# Reading a nanobody interface on YgiN

An arginine on a helix of the quinol monooxygenase YgiN, from Pseudonocardia endophytica, sits amid a site that runs from helices to a β-strand. The binder is a 122-residue nanobody, numbered sequentially rather than by an antibody scheme. Every structure and binding outcome here is computed, not measured.

Target: MVARYRTAPADADDVARLLVDYAPQVRDEPGCVSFVAARSPDDPASFVLLEHYRDQSAFDQHVNSEHYAAVARDKIRPLLTERAVEFYDTVE

Starting binder: QVQLVESGGGVVQAGGSLRLSCAASGSDFIILEAAWYRQAPGNVRRLVAAIHPDSNNTNYEDSVRGRFTISRDNAENTVSLQMNSLKPEDTAIYYCNVNVYLLDGGIIDMSWGQGTQVTVSS

A model of the two together, with the target as the first chain:
């Protein structure tokens, strides 16, 4: 899955710091294969997250996790002006 | 795109009640997670209450637990916040936030309402 974030310019550094705190907690999920958060060098208010979960059950556990609620919902989301998620199947 | 219409804000005396409503409209979509956030003067926007697609899965900020109730009506695509026993510290702009699944594109998209003012006077 690919998530795209945009923030107000003033909030971009805070979102980056929150993603640094959040990413290890997602990677510790048994169903998380990989989680990478990246910030655009040309547009510091733009982020992309590359997330891979084993199956739908693993993704459901991710969105119901305490760290998703405490960090993603409670701290990151109020700083986002845009959020979009697209789903992909791996070719393997 | 999904559009949100918020209503129910206003001025109320301490101890009073208000019901906020957030109606979502647009092409084929399903509301996934929805929430109410609030922003008091000089503060950051903070979560008040959230509700998952499974309407029994709710979360509340500690200061509102037992006084506020978030609910959803999937048939009407509305999210509501019942606010009882209001206090002056509840004075803020309240924002509806929804994450929707867009059936036509298979995309999750996030939307903010424009905000509704709640003012609690003593």
């Amino acid at each position: 899955m690919v998530a795209r974030y945009r923030t107000a310019p003033a909030d971009a550094d805070d979102v980056a710091r929150l993603l640094v705190d959040y990413a290890p907690q997602v990677r510790d999920e048994p169903g998380c294969v990989s989680f990478v958060a990246a910030r655009s060098p040309d547009d510091p208010a733009s982020f992309v997250l590359l997330e891979h979960y084993r199956d739908q059950s693993a993704f459901d556990q991710h969105v119901n996790s305490e760290h998703y609620a405490a960090v993603a919902r409670d701290k990151i989301r109020p700083l986002l002006t845009e959020r979009a998620v697209e789903f992909y199947d791996t070719v393997e | 795109q999904v559009q949100l219409v918020e209503s129910g804000g206003g001025v109320v005396q301490a101890g009073g009640s208000l019901r906020l409503s957030c109606a979502a409209s647009g092409s084929d979509f399903i509301i996934l997670e929805a929430a109410w956030y609030r922003q008091a003067p000089g503060n950051v926007r903070r979560l008040v209450a959230a509700i998952h697609p499974d309407s029994n899965n709710t979360n509340y900020e500690d200061s509102v637990r037992g006084r506020f109730t978030i609910s959803r009506d999937n048939a009407e695509n509305t999210v509501s916040l019942q606010m009882n026993s209001l206090k002056p510290e509840d004075t803020a702009i309240y924002y509806c936030n929804v994450n929707v699944y867009l059936l036509d594109g298979g995309i999750i998209d996030m939307s903010w309402g424009q905000g509704t003012q709640v003012t609690v006077s003593s």

Initially, the binder's Glu33 forms a salt bridge with that arginine, Arg77. Its CDR3 pairs with the target's strand, and its framework lies over the target's Arg73, Asp74 and Pro78. Each variant mutates the incumbent, the best binder so far, and is compared with it.

## Variant 1

What happens with E33V in CDR1, H52T and N59P in CDR2, and D109Y in CDR3?

Prediction: The variant ranks far worse and cannot be placed reliably on the target. Valine cannot keep the salt bridge to the target's Arg77, nor proline the hydrogen bond to Arg73. Either loss could matter, but the mutations are not separated.

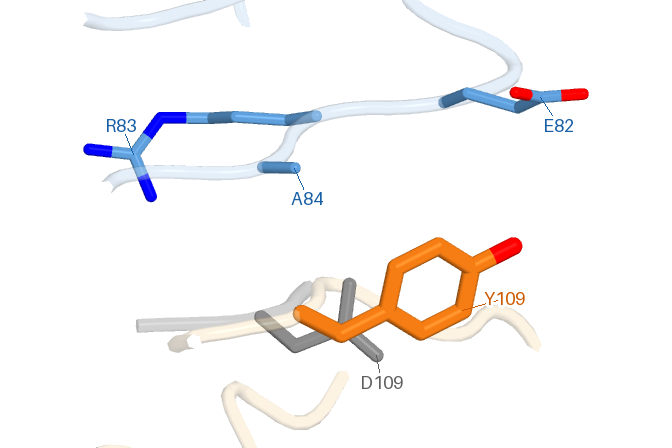
D109Y near the target's Glu82, Arg83 and Ala84, with the old side chain gray, the new one orange and target residues blue. Only one of the repeated predictions is pictured each time, with dashes for its possible hydrogen bonds; the description keeps to bonds found in a majority of the models.

## Variant 2

How do I108W and M110H in CDR3 fare?

Prediction: They are strongly deleterious together, leaving the binding mode uncertain. The original residues pair backbones with the target's Val85 and Arg83. Ile108 also rests against the target's Val85 and Phe87, and Met110 against Arg77, Leu80, Glu82 and Arg83. Rigid rings may fit these spaces poorly.

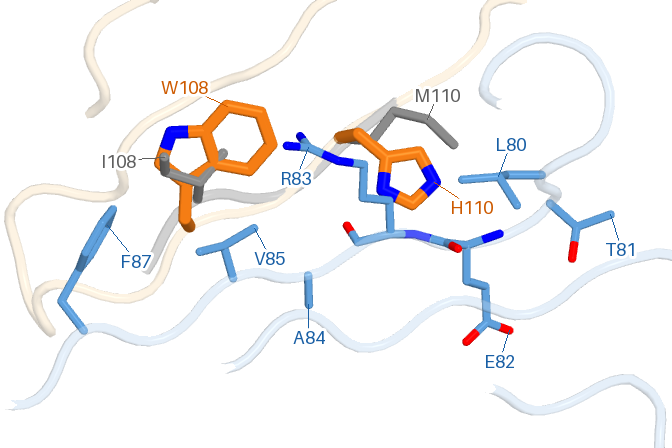
I108W and M110H, laid onto the earlier pose, along the target's Leu80 to Val85 and Phe87.

## Variant 3

What follows from D54K in CDR2 and I107T in CDR3?

Prediction: The modelled interaction gets stronger, and this becomes the incumbent. Lys54 forms a salt bridge with the target's Asp60, where aspartate had no stable contact, while Thr107 still lies against the target's Glu86. The binder's Glu33 gains a hydrogen bond to Tyr68, and its Asn59 loses one to Arg73. Charge reversal is a plausible cause, though not isolated.

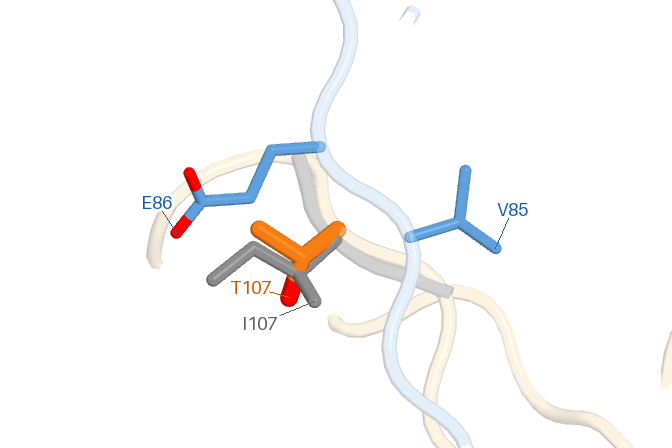
I107T beside the target's Val85 and Glu86.

## Variant 4

What does P53S do in CDR2?

Prediction: It ranks worse. Serine gives up proline's contact with the target's Val63, and although the binder's Asn59 regains its bond to Arg73, that appears not to compensate. Proline may also help hold the loop's shape.

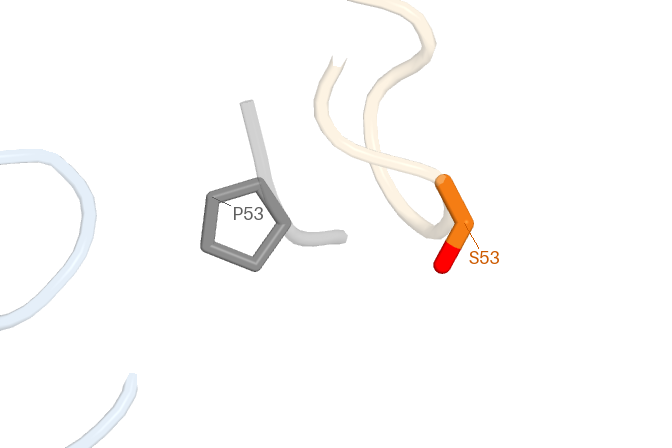
P53S, with the old binder laid onto the new pose and no target residue close enough to draw.

## Variant 5

How does S55M in CDR2 combine with N97H, G106A and D109Y in CDR3?

Prediction: The combination scores far below the incumbent, with no dependable docked structure. The original residues only graze the target, at Asn64, Arg77, Phe87 and the Arg83–Ala84 stretch respectively. Every replacement is larger, so crowding is possible, but the contacts identify no culprit.

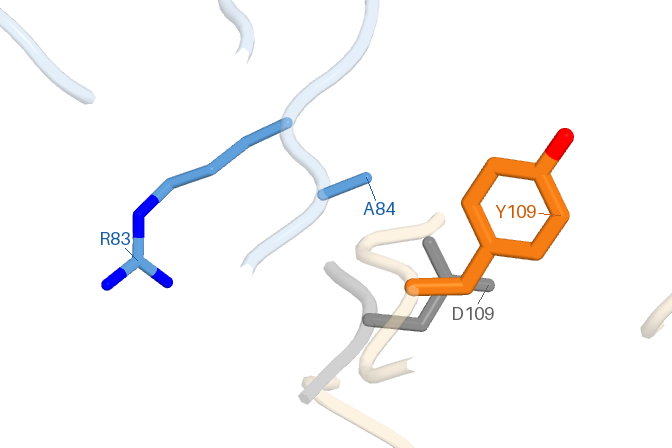
D109Y beside the target's Arg83 and Ala84.

## Variant 6

What is the effect of N99D in CDR3?

Prediction: It is neutral. Asparagine's hydrogen bond to the target's Arg83 gives way to salt bridges with Arg77 and Arg83, and the binder's Asn97 now bonds to Arg77. The cost of stripping water from a charge may cancel the attraction.

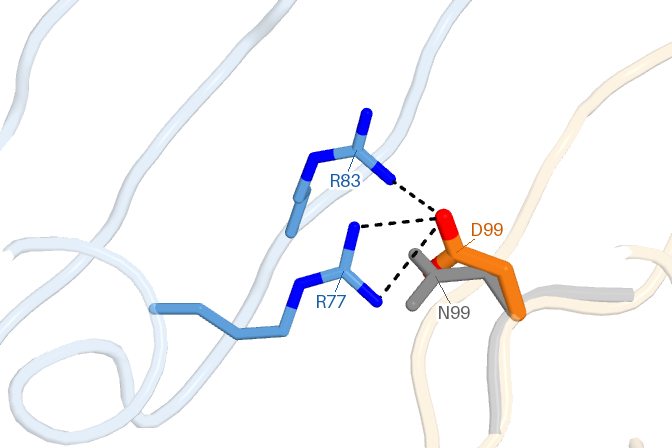
N99D with the target's Arg77 and Arg83.

## Variant 7

Where do D28A in CDR1, N57K in CDR2, and G106K and D109L in CDR3 leave the design?

Prediction: It ranks about level, so the incumbent stays. Binder positions 28 and 57 remain without lasting contacts. Lys106 pairs its backbone with the target's Phe87, Leu109 settles against Ala84, and the binder's Tyr101 closes on Phe87. Gains and costs may be offsetting each other.

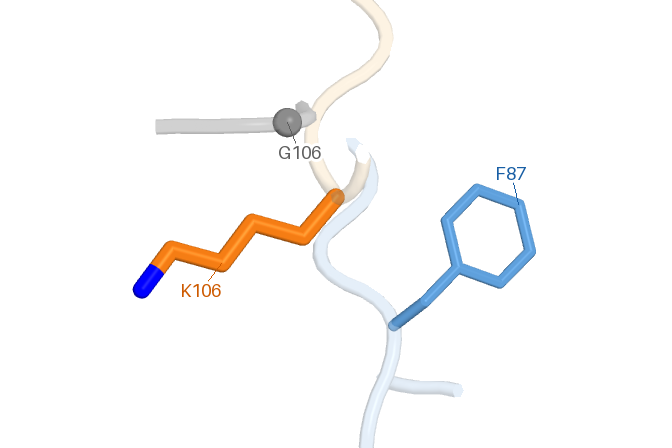
G106K beside the target's Phe87.

## Variant 8

What comes of N59A in CDR2 with N99P in CDR3?

Prediction: The pair is strongly deleterious, and the binder's placement becomes unreliable. Asn59 had leaned on the target's Arg73, and Asn99 had hydrogen-bonded to Arg83. Proline cannot make that side-chain bond and may distort CDR3, though alanine could share the blame.

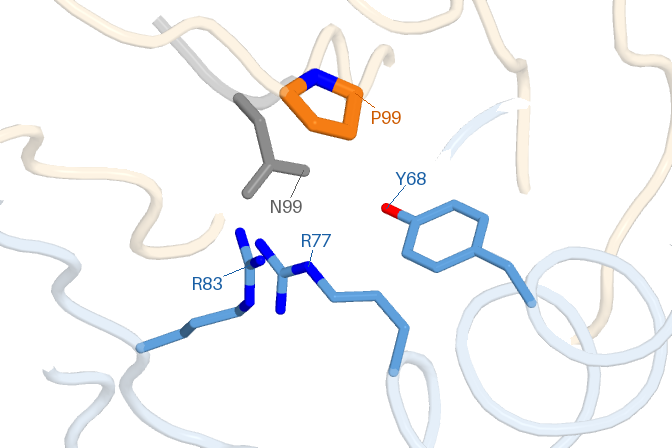
N99P near the target's Tyr68, Arg77 and Arg83.

## Variant 9

How does E33D in CDR1 compare?

Prediction: The modelled interaction gets weaker. Aspartate keeps the salt bridge with the target's Arg77 but loses the hydrogen bond to Tyr68. Glutamate's extra methylene apparently lets it reach both.

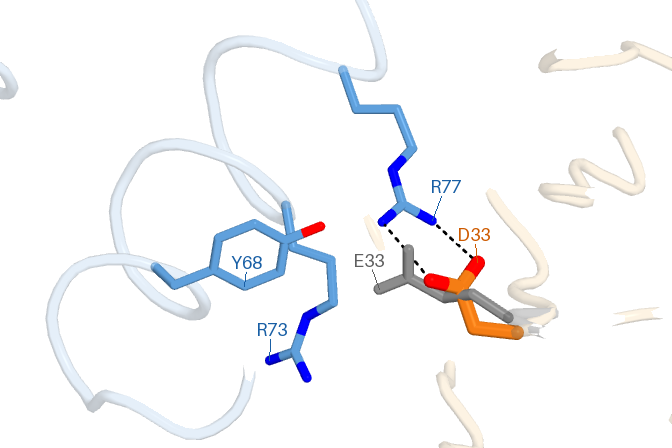
E33D among the target's Tyr68, Arg73 and Arg77.

## Variant 10

What does D109L in CDR3 do alone?

Prediction: It is beneficial and is carried forward. Aspartate merely brushed the target's Arg83 and Ala84, whereas leucine sits against Ala84, and the binder's Lys54 draws closer to Asp60. A medium-sized nonpolar side chain seems to suit alanine's methyl group. The other mutations in variant 7 may have masked this gain.

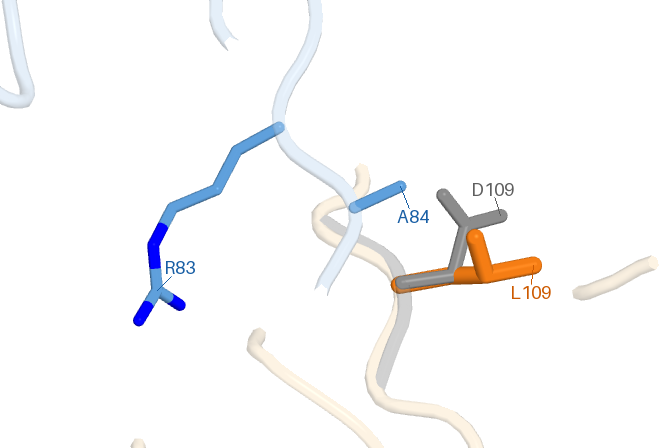
D109L beside the target's Arg83 and Ala84.

## Variant 11

What does Y101W in CDR3 change?

Prediction: The ranking holds about steady, and the mutation is not kept. Tryptophan's larger ring rests on the target's Phe87, which tyrosine only skims, but this contact alone brings no clear predicted gain.

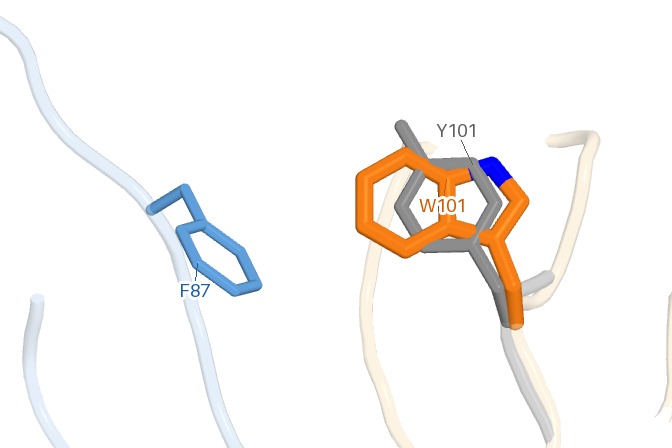
Y101W beside the target's Phe87.

## Variant 12

What results when E33D in CDR1 accompanies N97D in CDR3?

Prediction: The variant ranks far worse. Asp33 loses the target's Tyr68, while Asp97 forms salt bridges with Arg77 and Arg83. The binder shifts, and its Pro53, Ile108 and Met110 part from the target's Val63, Val85 and Arg77 respectively. Since E33D alone cost less, the new charge may be pulling the binder out of position.

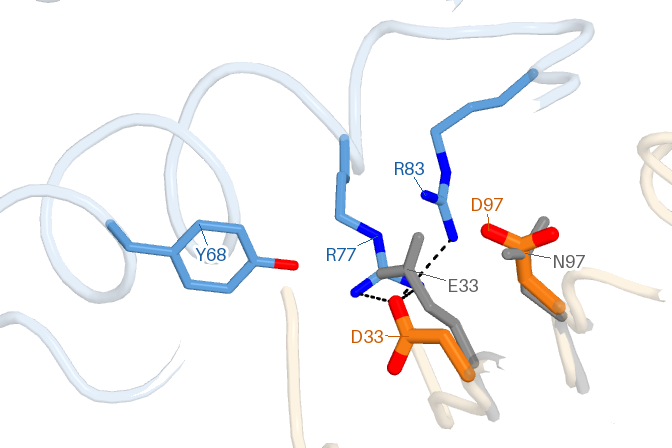
E33D and N97D with the target's Tyr68, Arg77 and Arg83, the old binder laid onto the new pose.

## Variant 13

How do E33L in CDR1, P53L in CDR2, and N99V and T107L in CDR3 perform?

Prediction: They score far below the incumbent and yield no trustworthy complex. Nonpolar residues at binder positions 33 and 99 cannot keep the polar bonds to the target's Tyr68, Arg77 and Arg83. That is a likely cost, though the mutations facing Val63 and Glu86 may contribute.

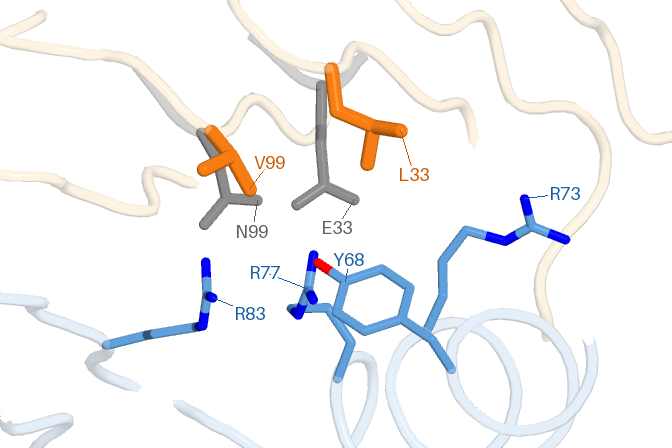
E33L and N99V, laid onto the earlier pose, near the target's Tyr68, Arg73, Arg77 and Arg83.

## Variant 14

What is the outcome of I31L in CDR1?

Prediction: It is deleterious. Neither side chain holds a contact with the target, yet the binder's Glu33, Pro53 and Lys54 fit less closely against Tyr68, Val63 and Asp60, while its Leu47 gains contact with Arg73. The effect is presumably indirect, perhaps through loop shape.

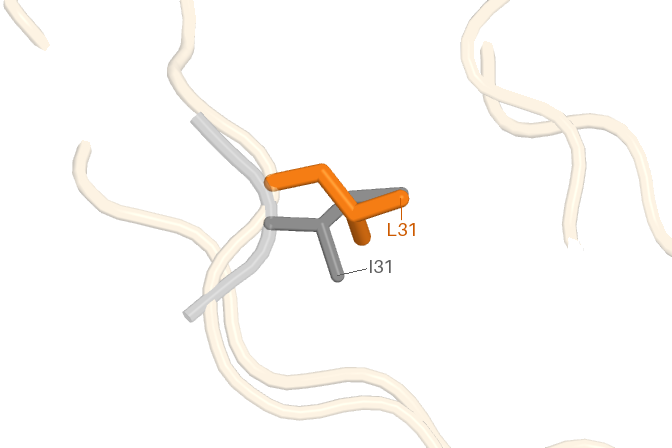
I31L, with no target residue close enough to draw.

## Variant 15

What do S55T in CDR2 and V100S in CDR3 bring?

Prediction: They are neutral, and the incumbent stands. Binder position 55 loses a faint contact with the target's Asn64, and position 100 has none to lose. The binder's Pro53 and Lys54 loosen from Val63 and Asp60, so those losses alone probably do not explain variant 14.

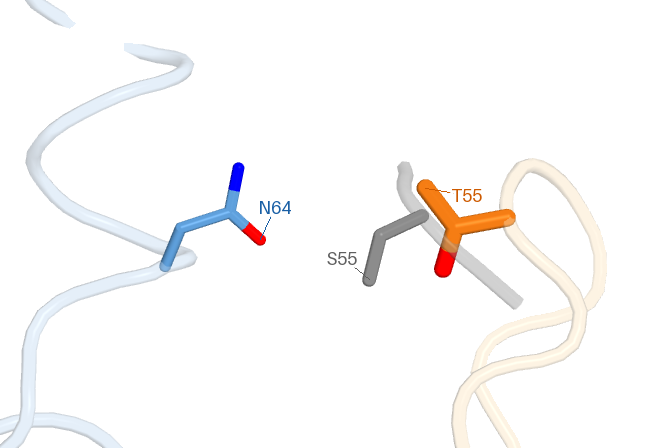
S55T near the target's Asn64.

## Variant 16

How does N99H in CDR3 rank?

Prediction: It scores below the incumbent. Histidine keeps a hydrogen bond to the target's Arg83 and presses against both Arg77 and Arg83, but the binder's Glu33 and Thr107 ease away from Tyr68 and Glu86. The ring may be too bulky here.

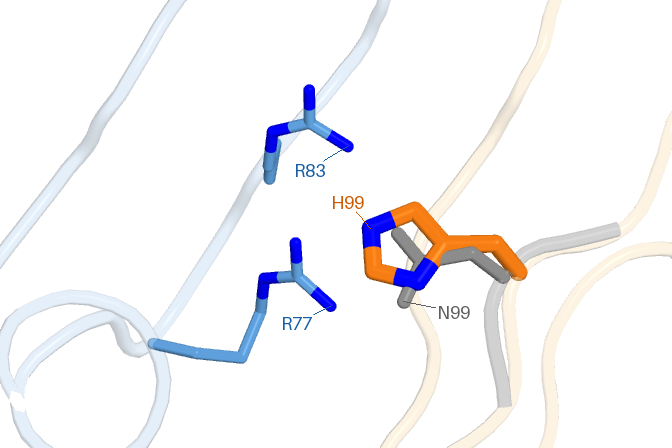
N99H with the target's Arg77 and Arg83.

## Variant 17

What happens when H52M and N56G in CDR2 join Y101W and G106R in CDR3?

Prediction: The modelled interaction gets stronger, and the whole set enters the incumbent. Met52 trades histidine's hydrogen bond to the target's Arg73 for light contact across the helices, and Gly56 makes no stable contact. Trp101 rests on the target's Phe87, with which Arg106 pairs backbones.

Elsewhere, the binder's Ser55 bonds to Asn64, its Asn59 and Leu47 engage Arg73, and its Thr107 leaves Glu86. Y101W alone was neutral, so the gain probably needs other members of the set.

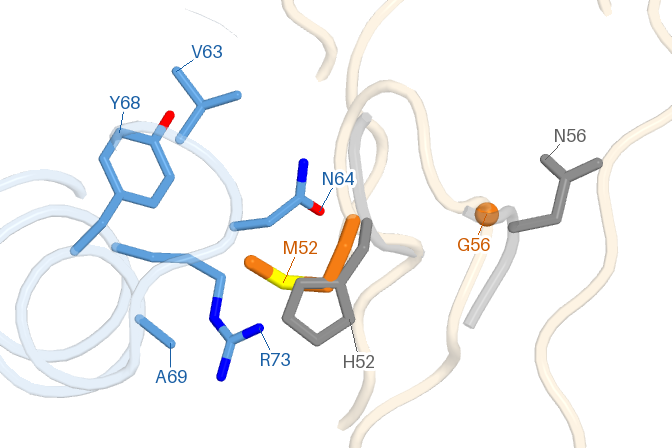
H52M and N56G near the target's Val63, Asn64, Tyr68, Ala69 and Arg73.

## Variant 18

What effect do L32V in CDR1 and L102D in CDR3 have?

Prediction: The variant scores about even and is not adopted. Neither position engages the target, but contacts rearrange. The binder's Glu33, Met52 and Asn57 gain interactions with Arg73, Val63 and Asn64, while its Pro53, Lys54 and Ile108 loosen from Val63, Asp60 and Val85. These changes seem to balance.

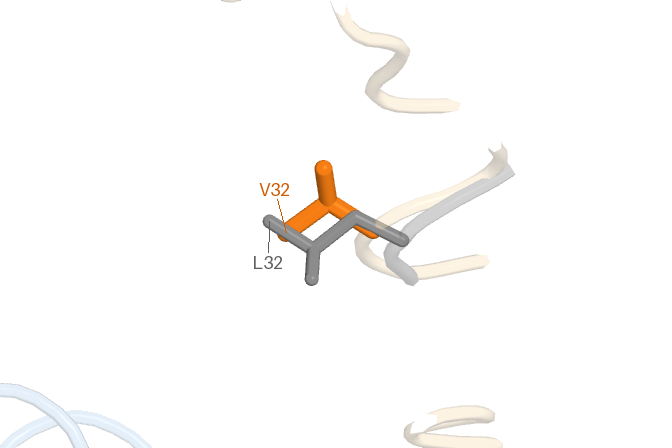
L32V, with no target residue close enough to draw.

## Variant 19

How do M52Q and S55Y in CDR2 fare with N97Y and R106M in CDR3?

Prediction: They rank far worse. Gln52 grazes less of the target, but Tyr55 bonds to the target's Asp60 and covers Val63 and Asn64, Tyr97 bonds to Arg77, and Met106 keeps the pairing with Phe87. Meanwhile the binder's Glu33 loses Tyr68 and its Ala50 loses Arg73. The tyrosines may wedge these contacts apart, though neither is tested alone.

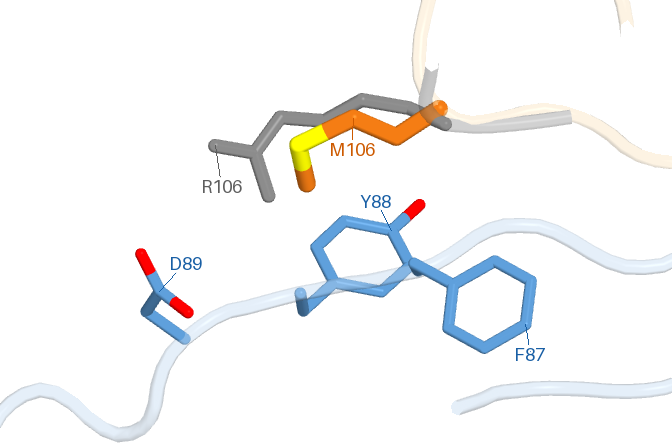
R106M beside the target's Phe87, Tyr88 and Asp89.

## What the predictions favor

The best design is variant 17, carrying H52M, D54K, N56G, Y101W, G106R, I107T and D109L. It ranks far above the start, with a confidently predicted interface.

Final binder: QVQLVESGGGVVQAGGSLRLSCAASGSDFIILEAAWYRQAPGNVRRLVAAIMPKSGNTNYEDSVRGRFTISRDNAENTVSLQMNSLKPEDTAIYYCNVNVWLLDGRTILMSWGQGTQVTVSS

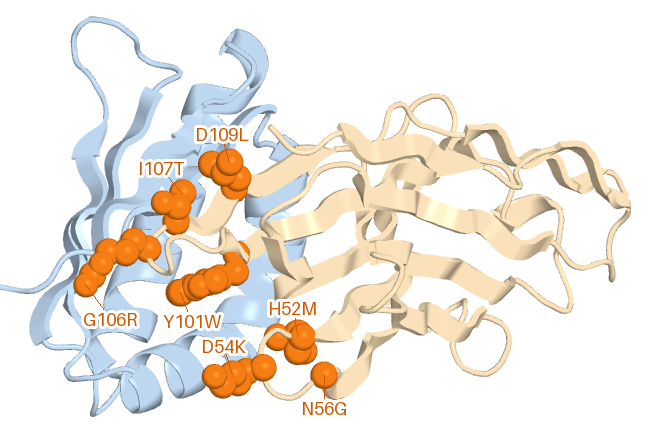
The final complex, with the target pale blue, the binder pale orange and side chains that differ from the start as orange spheres.

Against the target's helices, the predictions favor glutamate at binder position 33, long enough to reach both Tyr68 and Arg77. They favor proline at 53 beside Val63, and lysine at 54 opposite Asp60, though that lysine is never tested alone. The binder's Ser55 and Asn59 supply hydrogen bonds to Asn64 and Arg73, while its unmutated Tyr37, Arg45, Leu47 and Trp112 cover the patch around Arg73 and Pro78.

Along the target's strand, they favor backbone pairing from binder positions 106, 108 and 110 to Phe87, Val85 and Arg83, with aliphatic side chains at 108 and 110 and leucine at 109 over Ala84. Binder position 99 suits a small polar partner for Arg83, and 101 accepts either tyrosine or tryptophan.

The predictions discourage shortening the binder's Glu33 or removing its charge, replacing Ile31 with leucine, and placing histidine at 99. Mutations at 97 and rings at 108, 109 or 110 appear only in combinations that rank far worse, so they deserve caution. New contacts seem to help only when they leave the existing fit largely intact.